Client: Which surface of the target does this minibinder cover? The target is ornithine aminotransferase from Actinomycetes, and the binder has 64 residues.

Target sequence: MSKTKDIRQSVDAELVFDPLVDATDITVHNLAGEVRLTGTVPSYLQYLEAAAAAQRVAGVTKVHNNLEVVLPPVHERDDATLAETANSVLLMNIAVPVGVEATASNGNLKLTGVVRYGSERRAAEDAVAGLTGVRGIKNKIEISDDADPVDVTLLVSDALDRNALILDDSEVVVTTDGNTVVLTGHVRTSAEHDAVIAAAWMAPGVYDVRDDLYITG

Starting binder: GKEEKLEALEARHEAMVEEAKENFKEKMKLVGFSDEQAEEMAYQNLGLLSKYFDAIRDFIEDNF

Consultant: Its two helices cover the end of a target helix and the following loop, Leu90 to Val98, pass the target's Arg116 and Tyr117, and reach a helical face from Ala191 to Met202. All structures and outcomes here are computed predictions, with no experiment to confirm them.

Client: What happens with tyrosine in place of the binder's Lys27?

Consultant: The modelled interaction gets weaker. Lys27, in the first helix, hydrogen bonds to the target backbone at Leu90, Leu91, Asn93 and Val96, and lies against Leu91 and Val98. The variant cannot be placed reliably, plausibly because tyrosine cannot substitute for an ammonium group among backbone carbonyls.

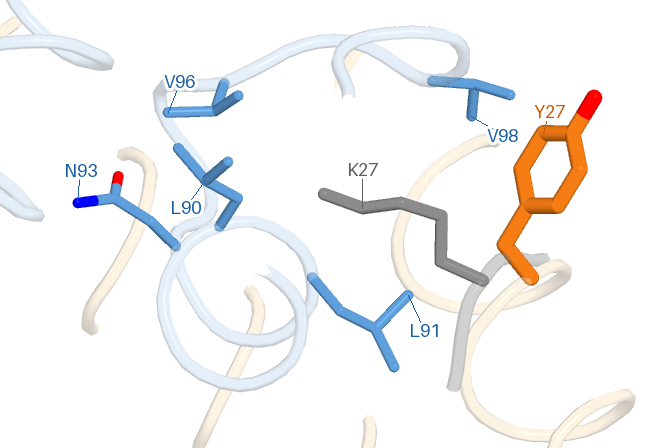
Tyrosine (orange) in place of Lys27 (gray), overlaid on the earlier pose, with target Leu90, Leu91, Asn93, Val96 and Val98 in blue. In every panel, a dashed line is a polar contact in that particular model; the text follows the consensus of the predictions, so the two can differ.

Client: And alanine in place of Arg12, with asparagine in place of Tyr52?

Consultant: The pair is predicted to be tolerated, and the starting design remains the current lead. Position 12 loses its hydrogen bond to the target's Met202 backbone. Position 52 keeps target Ala198 and Met202 but loses Ser119 and Trp201, so the lost contacts seem dispensable here.

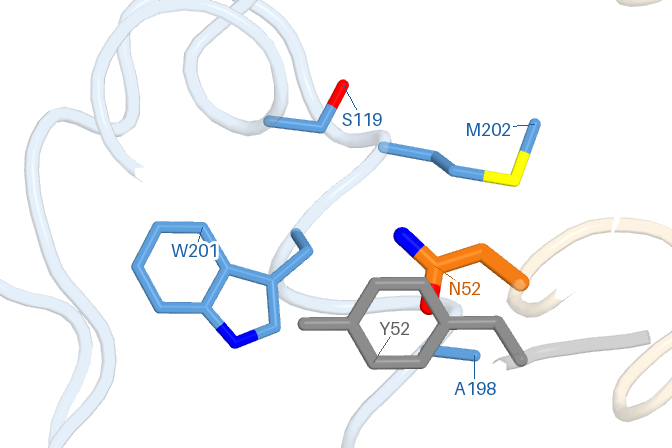
Asparagine in place of Tyr52, with target Ser119, Ala198, Trp201 and Met202.

Client: What about proline in place of Ala55, in the second helix?

Consultant: Predicted binding holds level, so alanine stays. Either residue touches target Asp194. Binder Lys51 gains a salt bridge to target Asp126, while binder Tyr52 leaves target Trp201 and Met202. Proline usually strains a helix, but gains and losses may cancel.

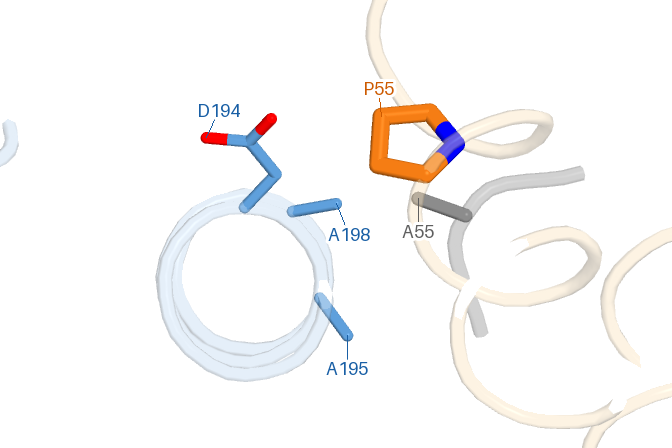
Proline in place of Ala55, with target Asp194, Ala195 and Ala198.

Client: Aspartate in place of Arg12, plus glutamate in place of Lys27?

Consultant: That variant is less likely to bind, by the model, and has no dependable pose. Both original side chains donate hydrogen bonds to the target backbone, which carboxylates cannot do. That is a likely cause, though this round cannot divide the blame.

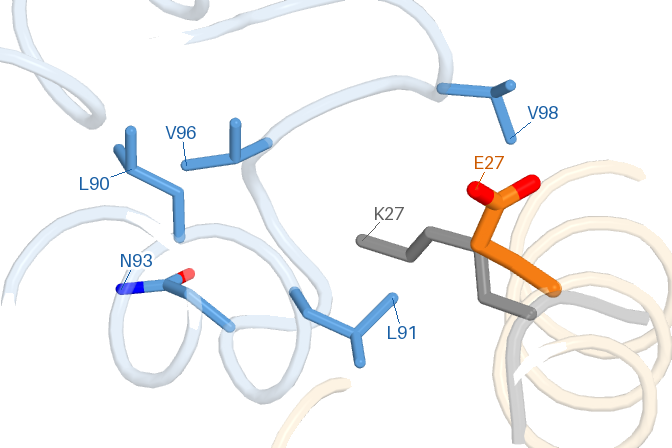
Glutamate in place of Lys27, overlaid on the earlier pose, with target Leu90, Leu91, Asn93 and Val96.

Client: How about phenylalanine in place of Met16 and isoleucine in place of Glu26?

Consultant: The modelled interaction gets stronger, making this the current lead. Like methionine, Phe16 rests against target Tyr117, where an aromatic partner may fit better. Ile26 just grazes target Val98, whereas glutamate has no lasting contact. Neither replacement can be credited alone.

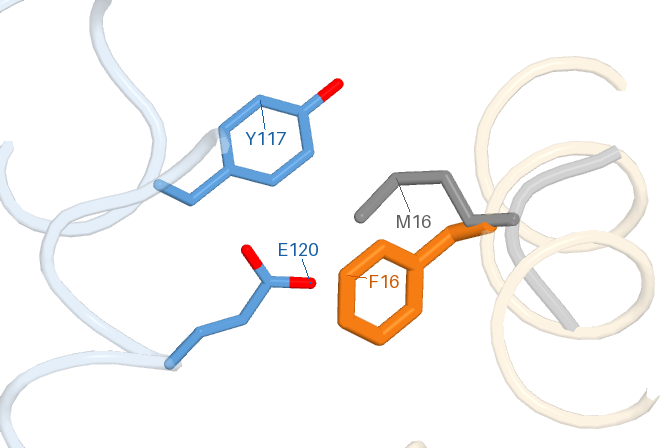
Phenylalanine in place of Met16, with target Tyr117 and Glu120.

Client: What does tyrosine in place of Ala55 do?

Consultant: It is predicted to be damaging and is dropped. Tyrosine keeps target Asp194 and adds Ala198, while binder Phe16 reaches target Met202. These added contacts don't explain the decline.

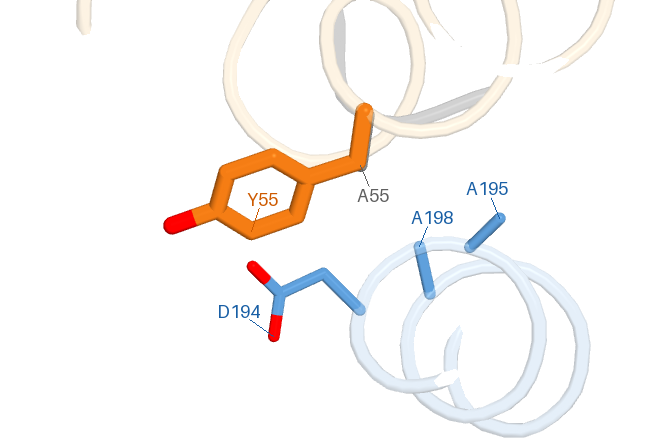
Tyrosine in place of Ala55, with target Asp194, Ala195 and Ala198.

Client: And leucine in place of Asn23, with asparagine in place of Leu49?

Consultant: The modelled interaction gets much weaker, with no trustworthy placement. In the current lead, Asn23 touches target Pro97, and Leu49 covers target Ile94 and Ala95. A polar amide probably suits that nonpolar patch poorly, but Leu23 may also contribute.

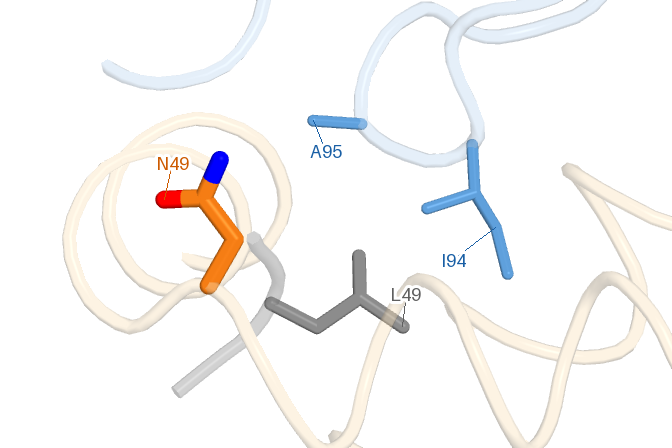
Asparagine in place of Leu49, overlaid on the earlier pose, with target Ile94 and Ala95.

Client: Tryptophan in place of Met28, together with phenylalanine in place of Ala42?

Consultant: By the model, binding becomes less likely. Met28 contacts target Leu91 and Met92; tryptophan keeps only Met92, which binder Phe24 now loses. Phe42 settles against target Ile94, which alanine only brushes, and binder Asn23 and Tyr52 gain hydrogen bonds to the target's Val98 backbone and Trp201, respectively. Disturbed packing may outweigh those gains.

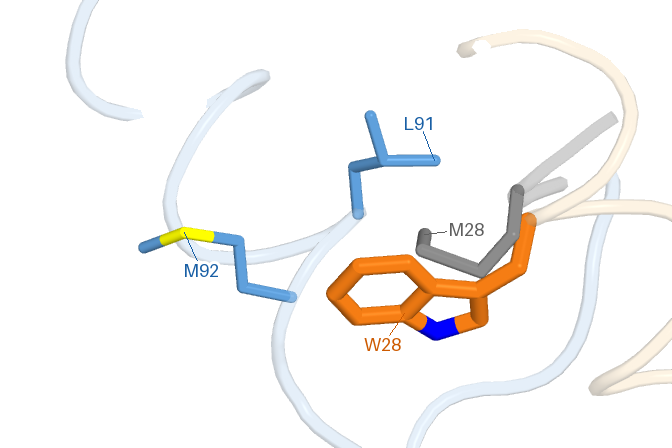
Tryptophan in place of Met28, with target Leu91 and Met92.

Client: What about valine in place of both Phe16 and Asn23?

Consultant: This pair is predicted to be damaging. Val16 no longer reaches target Tyr117, Val23 still meets target Pro97, and binder Tyr52 loses target Ser119. Valine's short reach and poor fit in helices could both matter.

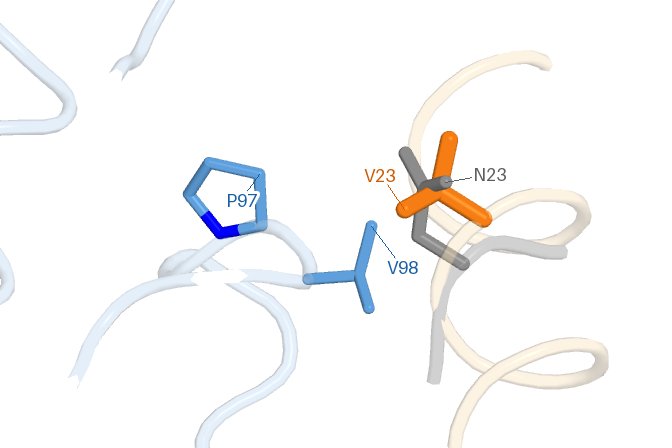
Valine in place of Asn23, with target Pro97 and Val98.

Client: And serine in place of Asn23?

Consultant: The modelled interaction gets much stronger, and serine joins the current lead. Contact with target Pro97 gives way to a hydrogen bond with the target's Val98 backbone. A small hydroxyl side chain probably reaches this loop without crowding it.

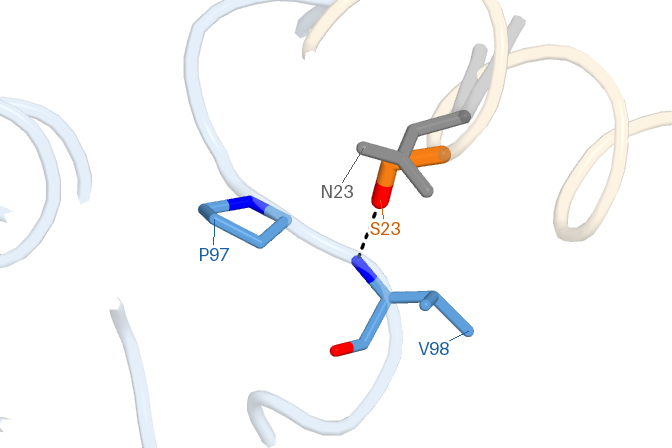
Serine in place of Asn23, with target Pro97 and Val98.

Client: How does tryptophan in place of Phe53 fare?

Consultant: It is predicted to be tolerated but isn't kept. Phenylalanine leans on target Met202, which tryptophan only skims and binder Ile56 loses. In possible compensation, binder Asn45 meets target Ile94, and binder Ile60 meets target Leu165.

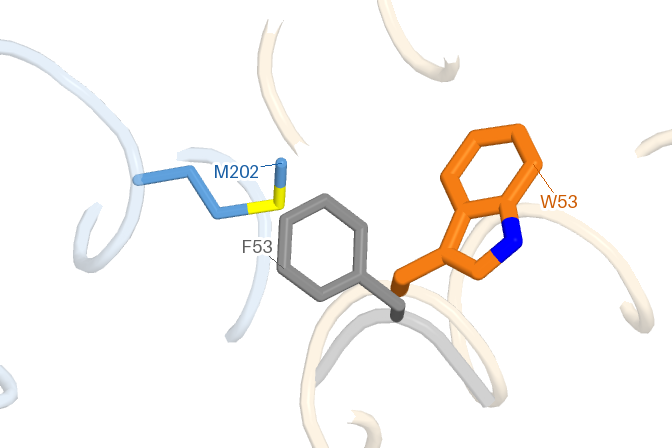
Tryptophan in place of Phe53, with target Met202.

Client: What about tryptophan in place of Met28 on its own?

Consultant: That design is far less likely to bind, by the model. No reliable pose emerges, suggesting that the space beside target Leu91 and Met92 suits flexible methionine better than a bulky ring. The earlier paired round agrees, though it starts from a different lead.

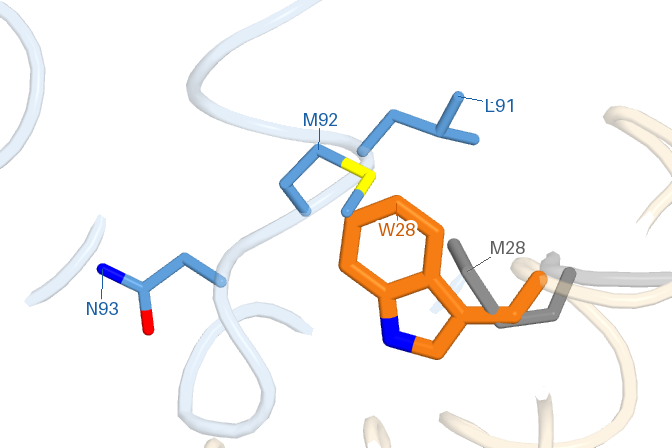
Tryptophan in place of Met28, overlaid on the earlier pose, with target Leu91, Met92 and Asn93.

Client: And methionine in place of Ala55?

Consultant: The modelled interaction stays about the same, so the current lead keeps alanine. Methionine retains target Asp194 and adds Ala198. Tyrosine touches the same pair yet fares worse, so this spot may accommodate a flexible chain more easily than a large aromatic ring.

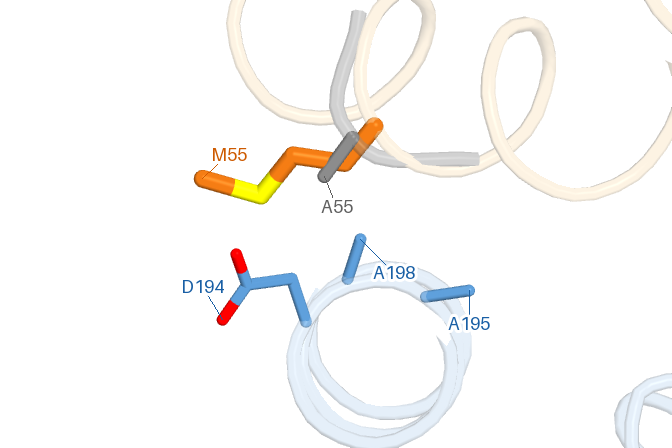
Methionine in place of Ala55, with target Asp194, Ala195 and Ala198.

Client: Glycine in place of Lys5, with leucine in place of Asn45?

Consultant: Together they are predicted to be severely damaging, leaving the pose uncertain. Lys5 only brushes target Arg162, Asn163 and Ala164, and Asn45 hardly reaches target Ile94, so the contacts explain little. Glycine may loosen the first helix, but neither replacement is isolated.

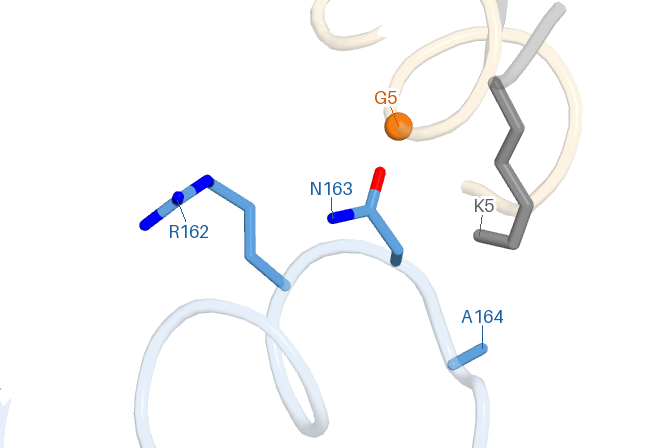
Glycine in place of Lys5, overlaid on the earlier pose, with target Arg162, Asn163 and Ala164.

Client: What does tryptophan in place of Phe64, at the binder's tail, do?

Consultant: It is predicted to be advantageous and enters the current lead. Phenylalanine sits against target Ala164, whereas tryptophan lies on target Arg162, and a broad indole ring may suit arginine well. Binder Arg12 also gains contact with target Met202 and a hydrogen bond to its backbone, while binder Phe53 and Ile56 lose touch with that residue.

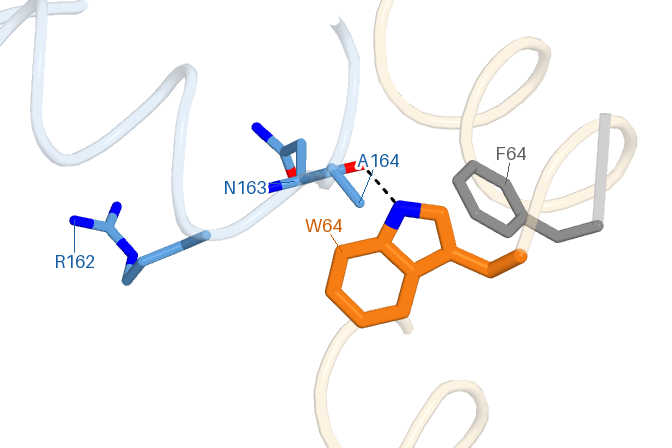
Tryptophan in place of Phe64, with target Arg162, Asn163 and Ala164.

Client: How about glutamate in place of Ser23?

Consultant: The modelled interaction gets much weaker, and serine stays. Glutamate still hydrogen bonds to the target's Val98 backbone, so that bond alone doesn't explain serine's advantage. It also meets target Pro97, as asparagine and valine do, which suggests that larger side chains crowd the loop. Elsewhere, binder Lys5 reaches target Arg162, and binder Leu9 takes over from Arg12 in resting against target Met202.

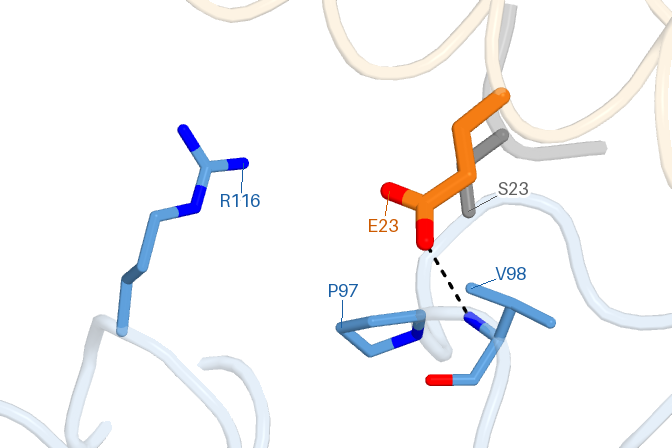
Glutamate in place of Ser23, with target Pro97, Val98 and Arg116.

Client: And isoleucine in place of Leu48?

Consultant: By the model, binding is about as likely as before, and leucine remains. Isoleucine keeps target Ile94 and adds Ala95. Either nonpolar side chain seems to cover this patch adequately.

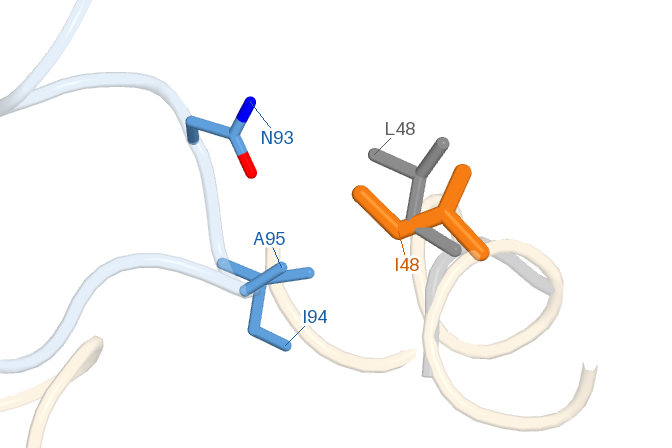
Isoleucine in place of Leu48, with target Asn93, Ile94 and Ala95.

Client: Which design ranks highest overall?

Consultant: The one carrying Phe16, Ser23, Ile26 and Trp64. Its modelled interaction is much stronger than the starting design's, and its interface is predicted with confidence.

Final binder: GKEEKLEALEARHEAFVEEAKESFKIKMKLVGFSDEQAEEMAYQNLGLLSKYFDAIRDFIEDNW

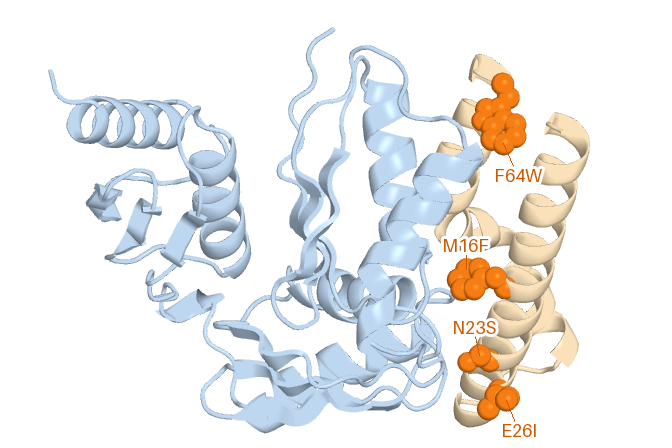
The whole final complex, with the target in pale blue, the binder in pale orange and the side chains that differ from the start as orange spheres.

Client: So what does this target want from a binder?

Consultant: Along the target's Leu90 to Val98 stretch, the predictions favor lysine at binder position 27 and a small serine at 23, both hydrogen bonding to backbone. Around them, the binder's nonpolar Phe24, Met28, Val31, Leu48 and Leu49 cover target Leu91, Met92, Ile94 and Ala95. Binder Glu19 pairs with target Arg116, and binder Phe16, favored together with Ile26, rests on target Tyr117. Binder Tyr52, Ile56 and Phe59 cover the helical face, and tryptophan is preferred at 64, beside target Arg162. Binder positions 12, 48, 52, 53 and 55 allow some variation.

The predictions disfavor tyrosine at binder positions 27 and 55, tryptophan at 28 and glutamate at 23. With less certainty, because they appear only in pairs, they also argue against acidic residues at 12 and 27, valine at 16 and 23, leucine at 23 with asparagine at 49, and glycine at 5 with leucine at 45.